The target is a DUF2288 family protein from Pleionea.

Target sequence: MSSDNTPESVTDKLNLETAVVAWAEIERFFAKGQLYIVEQQQDLISTAARVSNDDKSFIEQQLNNKQLFLPTIDWVKQNCQTDTPFWAVVVAPFVFAQKK

Starting minibinder sequence: LNLLLSLLKTYEDLEALVEQDVSEDRLGTLEALVDAMEDFYKNLKKEYKEKKKSGKDSKETLEEYEEQIKGWKEAIKDYRKIIKKLKKKVANQ

The two are predicted to dock like this:
Amino acid sequence: MSSDNTPESVTDKLNLETAVVAWAEIERFFAKGQLYIVEQQQDLISTAARVSNDDKSFIEQQLNNKQLFLPTIDWVKQNCQTDTPFWAVVVAPFVFAQKK
Amino acid sequence: LNLLLSLLKTYEDLEALVEQDVSEDRLGTLEALVDAMEDFYKNLKKEYKEKKKSGKDSKETLEEYEEQIKGWKEAIKDYRKIIKKLKKKVANQ
């Protein structure tokens, strides 16, 4: 009967906490290095769940393969306008977002 | 709804949020992500120096790089302080 971090439980919680936001709403996290971009072919919720469960090897693999990345200024200029929509979810202290 | 945006704004306070749930596994996750930030920061500085030498970029672009370099330097410094504090907590368990 213990509370746990099963993949289904964590995924369900993160689905409820995921929102569509405009770039303007998350730009501040980009400026402070708190914003990670999930590459378009990846599943945002699955990625966030692995981070929430502290799966370090998965995180390192995603970073090395650029499936999870910190956006550059050039990337922002090419992909973001004030109202550009993103799916976003928080796994404190970071925000994980994927262009919608 | 802007409710989730309000939650995102709440998570801007790094120290309070990370202290709530510290463990060795969480420290490993934090270090992996901050190491990525630091690698990105080093490349950002290198890219800025190359853009200055080429002289092909606008003043506005160079100023954007300068502001990001300054902001990320401060952010990484803050994250490393928090991680150091949390390492002491975990080591004393």

Every structure and binding outcome here is a prediction drawn from a modelled interface, not a measurement.

## Candidate 1: L30I, L33A, M37F

The mutations L30I, L33A and M37F all lay in binder helix 3. L30 had touched target P93, L33 target Y36, I59 and F94, and M37 target G33 and F94. Predicted affinity was about the same, so the starting design was kept. I30 added target F94, A33 stopped packing against target Y36 and I59, and F37 met target K32, G33 and L70. Gains and losses may have cancelled.

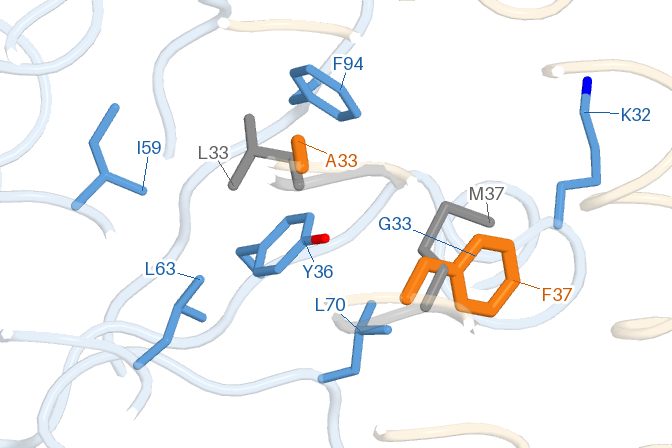
Binder M37F and L33A near target G33, Y36, L70 and F94, with old side chains gray, new ones orange and target residues blue. These views use one predicted model apiece and draw its polar contacts as dashes; a bond that most other predictions lack is treated as absent in the text.

## Candidate 2: E12Q, L33V, F40G

E12Q changed a helix 1 residue with no lasting partner. In helix 3, L33V shortened the leucine beside target Y36, I59 and F94, and F40G removed a ring lying on target L70, P71 and T72. The modelled interface deteriorated sharply. V33 no longer reached target I59, while Q12 and G40 held no contacts. Glycine and valine both suit helices poorly, which may have compounded the lost packing.

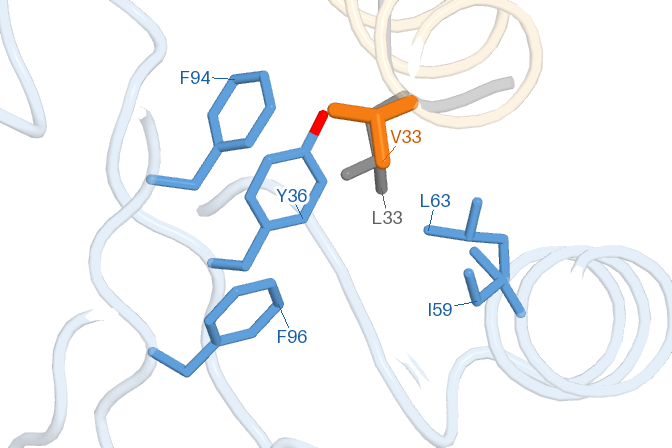
Binder L33V beside target Y36, I59 and F94.

## Candidate 3: R26Q, F40D

In helix 3, R26Q replaced an arginine that formed a salt bridge with target D54 and bonded to the target S52 backbone. F40D replaced the ring on target L70, P71 and T72. The result was a predicted gain, and both were carried forward. Q26 touched target S52 and hydrogen-bonded to the target A92 backbone, while D40 retained target L70. The new bond may have helped, though neither mutation was tried alone.

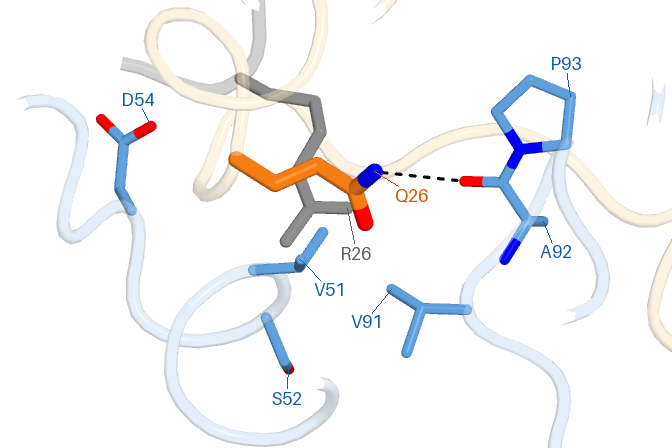
Binder R26Q among target S52, D54 and A92.

## Candidate 4: A32I

A32I enlarged a helix 3 alanine that only grazed target K56, I59, E60 and L63. Predicted affinity hardly moved, and the candidate was set aside. I32 rested against target K56 and E60, but the binder shifted and its Q26 lost the bond to target A92, perhaps offsetting the added packing.

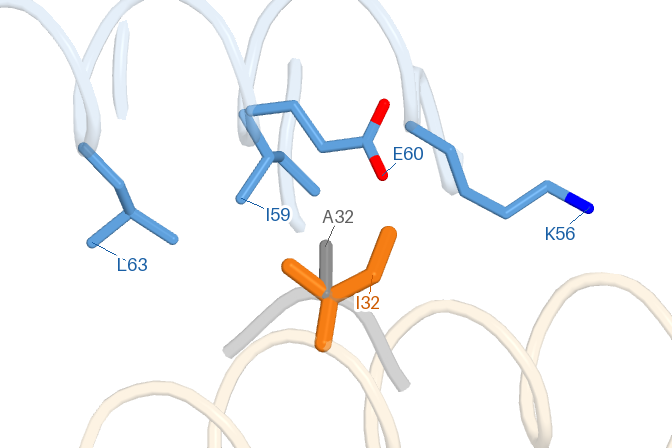
Binder A32I facing target K56, I59, E60 and L63.

## Candidate 5: L7Q, A32I, Q68H

A32I returned alongside L7Q in helix 1 and Q68H in helix 4. L7 had lacked a steady partner, A32 had skimmed the surface around target K56, and Q68 had touched target F30 and I73. The modelled interface improved, making this the best design so far.

Q7 reached target V90, I32 met target K56 and E60, and H68 kept the glutamine's partners. The binder also moved, bringing its L4 onto target A88 and its L8 onto target F29. Since A32I alone had been neutral, the gain probably needed at least one other mutation, perhaps through closer engagement of helix 1.

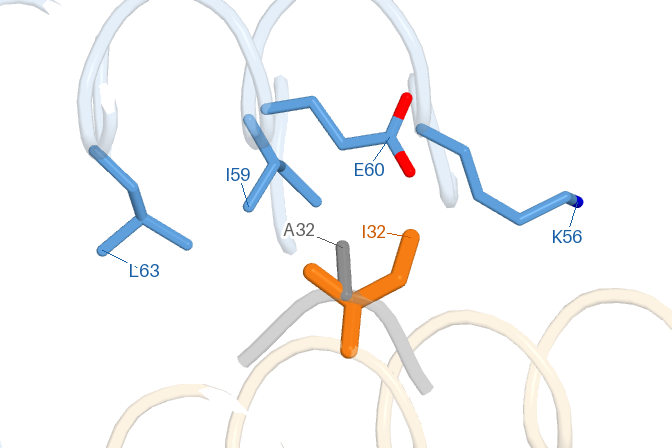
Binder A32I with target K56, I59, E60 and L63.

## Candidate 6: Y79F

Y79F removed the hydroxyl from a helix 4 tyrosine that hydrogen-bonded to target Q34 and the target K32 backbone. It was predicted to strengthen binding and joined the best design so far. F79 packed against target Q34 and F94, while binder L1, L17 and D25 gained contacts elsewhere. Burying a hydroxyl means stripping away water, a cost its hydrogen bonds do not always repay, so a plain ring may have fitted better beside target F94.

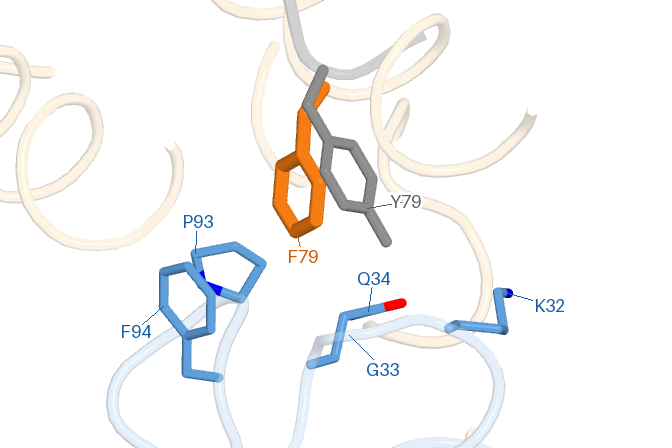
Binder Y79F near target K32, Q34 and F94.

## Candidate 7: L33H

L33H put a polar ring in place of the helix 3 leucine lying against target Y36 and F94. Predicted affinity was lower than for the best design so far. H33 kept both partners, reached target L70 and hydrogen-bonded to target Y36 and the G33 backbone. Despite the extra contacts, this largely hydrophobic patch probably accommodated leucine more easily.

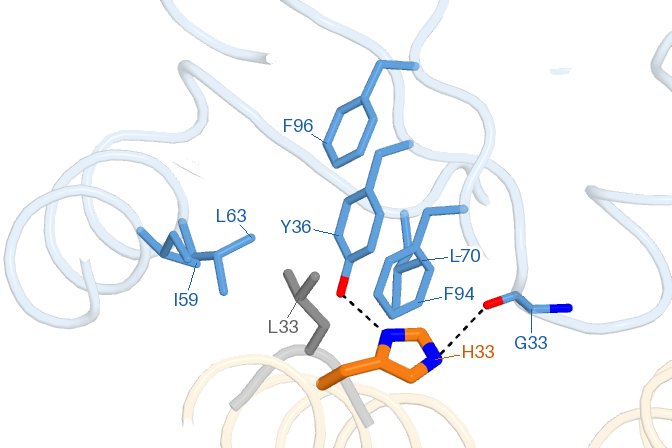
Binder L33H among target G33, Y36, L70 and F94.

## Candidate 8: E64Q, G71M

In helix 4, E64Q neutralized a glutamate paired with target K77, and G71M added bulk where glycine had brushed target A31. Together they gave a predicted loss. Q64 lay against target I73 and M71 against target K32, but this packing apparently failed to make up for the missing salt bridge.

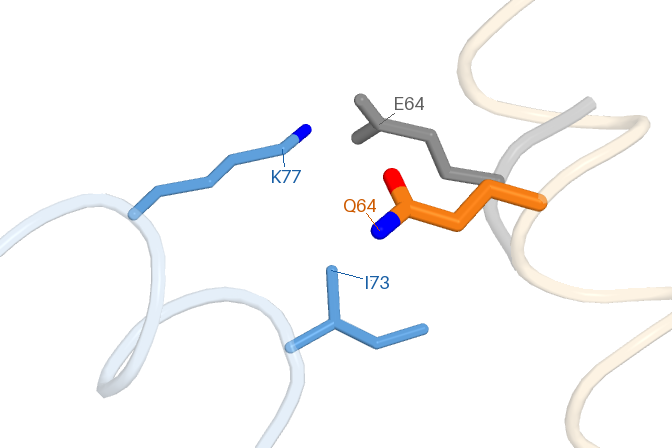
Binder E64Q beside target I73 and K77.

## Candidate 9: L8V, L14V, T61E

L8V shortened a helix 1 leucine on target F29 and V95, and L14V a helix 2 leucine on target Q34 and P93. T61E replaced a helix 4 threonine hydrogen-bonded to target K77. Predicted affinity was far lower. The binder shifted, with V8 scarcely reaching the target and V14 out of steady contact. E61 formed a salt bridge with target K77 but sat near target D74, so charge repulsion may have added to the cost of poorer packing.

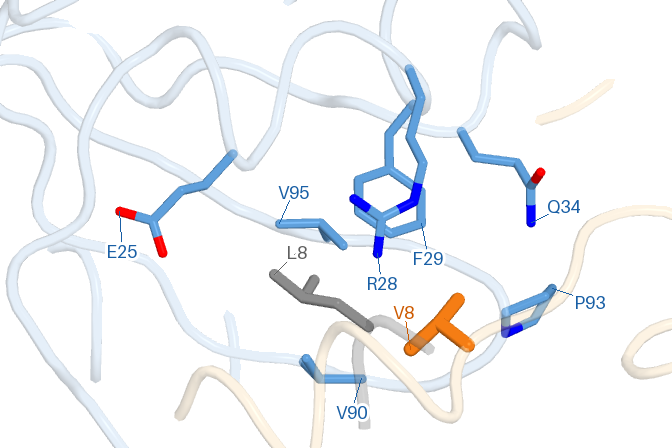
Binder L8V near target F29, V90 and V95.

## Candidate 10: E12D

E12D shortened a helix 1 glutamate that touched target R28 and F29, paired with the arginine's charge and made a backbone hydrogen bond to target K32. The modelled interface fared about equally well, and glutamate stayed. D12 lost target F29 but formed salt bridges with both target R28 and K32, plausibly an even trade.

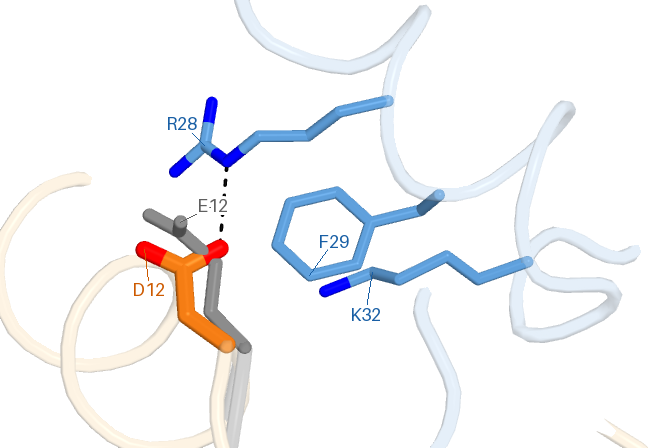
Binder E12D with target R28, F29 and K32.

## Candidate 11: G28Q, D40H, W72N

G28Q and D40H altered helix 3, where G28 had grazed target K56 and D40 had touched target L70. W72N replaced a helix 4 tryptophan that bonded to the backbone of target F30 and A31 and covered target G33 and L70. The modelled interface deteriorated. Q28 leaned on target K56 and H40 added target T72, but N72 made only glancing contact. Asparagine was probably too short to reproduce the indole's bonds and packing.

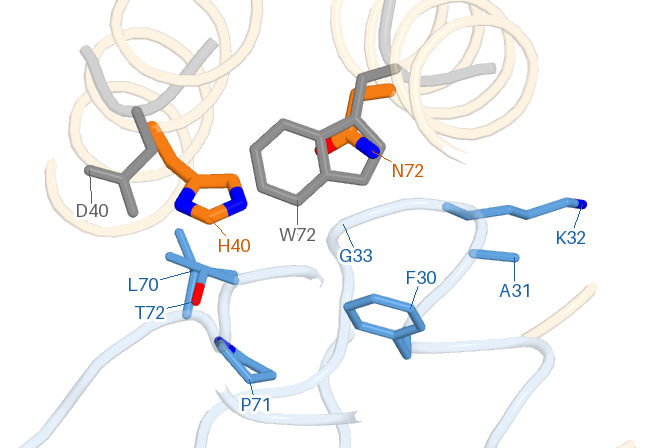
Binder W72N and D40H near target F30, A31, L70 and T72.

## Candidate 12: E12L, G28A, T29I

E12L removed the helix 1 charge paired with target R28. In helix 3, G28A enlarged the glycine near target K56, and T29I replaced a threonine hydrogen-bonded to target D54. The combination was predicted to weaken binding. L12 settled among target F29, A92, P93 and F94, A28 touched target K56, and I29 met target D54 and K56. Nonpolar contact seemed a poor substitute for the salt bridge and hydrogen bond.

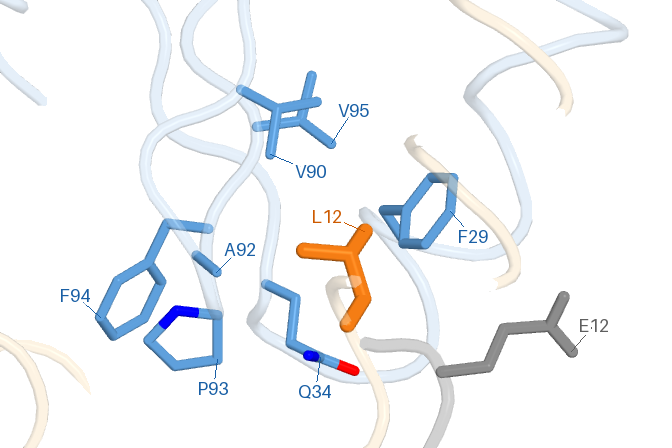
Binder E12L near target F29, A92, P93 and F94, with the old binder overlaid on the new pose.

## Candidate 13: L14V

L14V, now alone, trimmed the helix 2 leucine spanning target Q34 and P93. A predicted loss followed. V14 kept only target Q34, and binder Y11 and L17 lost contact with target P93 and A92, respectively. Leucine's reach probably supported the packing along this target loop.

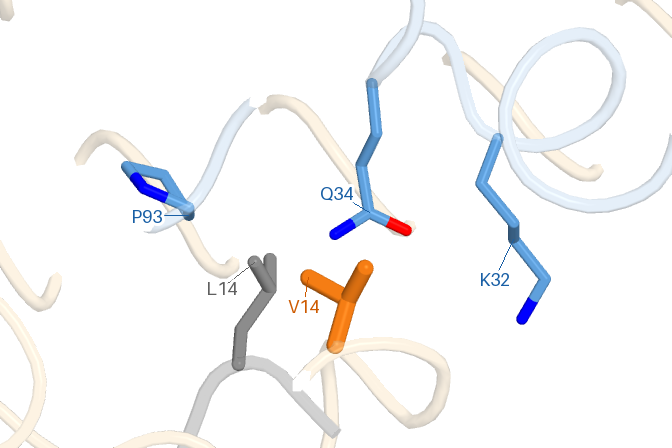
Binder L14V beside target K32, Q34 and P93.

## Candidate 14: L8A, D40H, W72N

L8A cut back the helix 1 leucine on target F29 and V95. With it came D40H, at the aspartate on target L70, and W72N, at the tryptophan bonded to target F30 and A31. Predicted affinity was lower. H40 again reached target T72, while A8 lost contact and N72 nearly did. Shrinking two hydrophobic side chains was the likely cause, though their shares could not be separated.

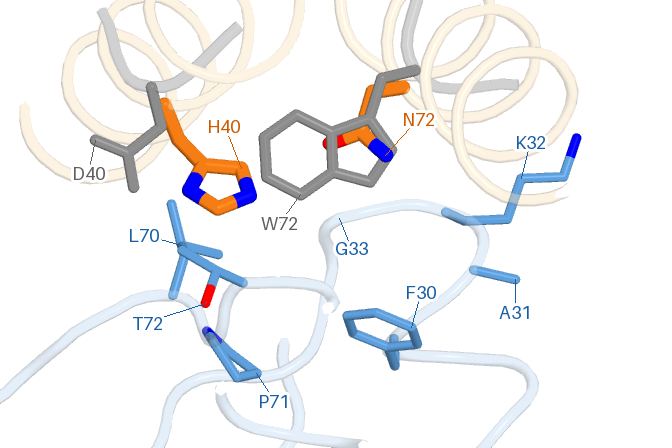
Binder W72N and D40H with target F30, A31, G33, L70 and T72.

## Candidate 15: D25N

D25N neutralized a helix 3 aspartate that touched target D54 and held target K56 through a salt bridge and a backbone hydrogen bond. The modelled interface deteriorated. N25 merely skimmed target S52, N53 and D54. Because the two side chains are similar in size, the negative charge probably mattered.

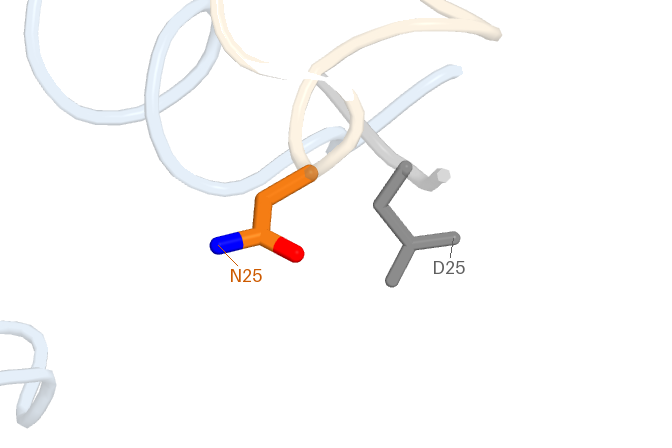
Binder D25N, with the old binder superimposed on the new pose.

## Candidate 16: L4V, L17N, T61V

L4V shortened a helix 1 leucine on target A19, A88 and V89, and L17N replaced a helix 2 leucine on target A92 and P93. T61V removed the helix 4 hydroxyl beside target K77. These mutations brought a predicted loss. The binder changed position, V4 and V61 made only faint contact, and N17 had no steady partner. Any of these lost interactions could have contributed.

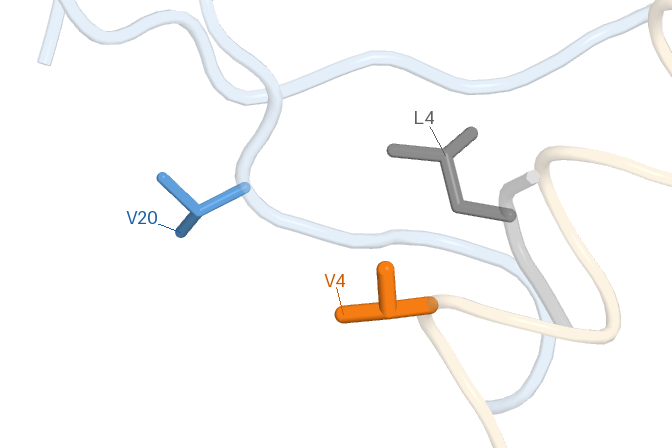
Binder L4V near target V20, with the old binder overlaid on the new pose.

## Candidate 17: L1I, L5E, L17S

L1I changed the N-terminal residue on target A19, L5E a helix 1 residue brushing target E25, and L17S the helix 2 leucine on target A92 and P93. Binding was predicted to weaken. The binder moved, and none of the new residues held a contact. As in candidate 16, a small polar residue at binder position 17 may have cost useful packing.

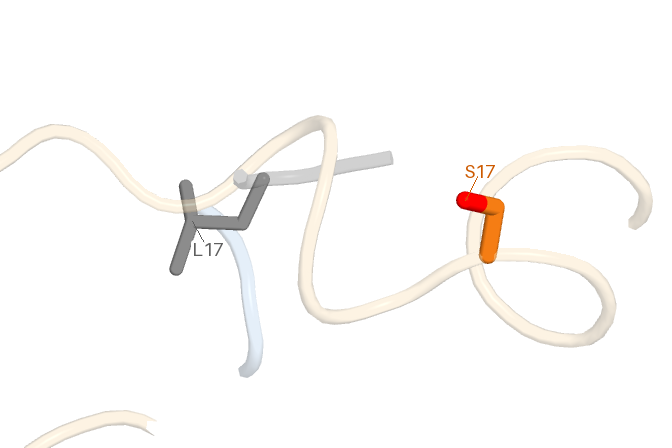
Binder L17S, with the old binder superimposed on the new pose.

## Candidate 18: L33I, E64L, H68N

L33I reshaped the helix 3 leucine on target Y36 and F94. In helix 4, E64L removed the partner of target K77, and H68N replaced the ring on target F30 and I73. The predicted loss was large. I33 kept its packing but lost the backbone hydrogen bond to target Y36, and L64 hardly reached the target. N68 bonded to the target I73 backbone but left target F30. Losses on both helices probably added up.

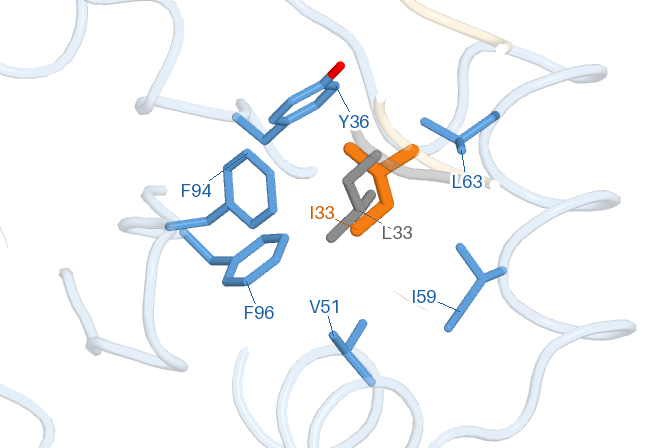
Binder L33I among target Y36, I59, F94 and F96.

## The best design and what the predictions favor

Candidate 6 was the best overall, carrying L7Q, R26Q, A32I, F40D, Q68H and Y79F. Its interface was modelled with confidence, and its predicted affinity was far higher than that of the starting design.

Final sequence: LNLLLSQLKTYEDLEALVEQDVSEDQLGTLEILVDAMEDDYKNLKKEYKEKKKSGKDSKETLEEYEEHIKGWKEAIKDFRKIIKKLKKKVANQ

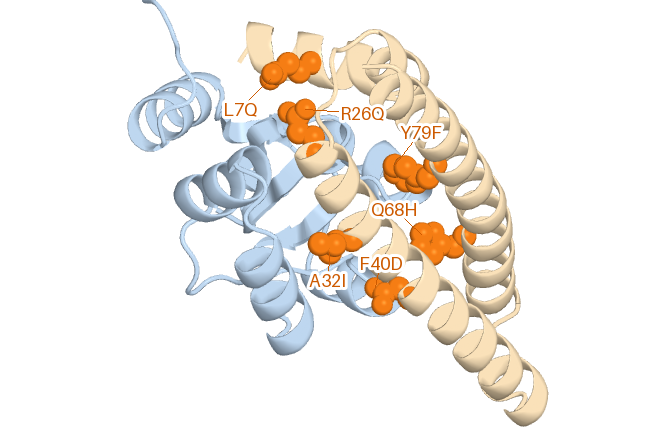
The whole final complex, with the target pale blue, the binder pale orange and side chains that differ from the start as orange spheres.

The predictions favor hydrophobic side chains long enough to cover the target's strands and its A92–P93 loop. Single mutations support leucine at binder positions 14 and 33 and phenylalanine at 79. Combined mutations suggest, less firmly, keeping binder L4, L8 and L17, along with W72 against the target backbone at F30 and A31.

Around this core, the models favor acidic binder residues at 12, 25 and 64, facing target R28, K56 and K77, with either glutamate or aspartate serving at 12. Binder T29 and T61 supply hydrogen bonds to target D54 and K77, although neither was changed alone.

The predictions argue against shortening the contacting leucines, placing polar groups beside target Y36 and F94, or neutralizing the acids that face the target's basic residues. Extra contacts alone were a poor guide: histidine at binder position 33 added hydrogen bonds with a predicted loss, whereas phenylalanine at 79 gave them up with a predicted gain.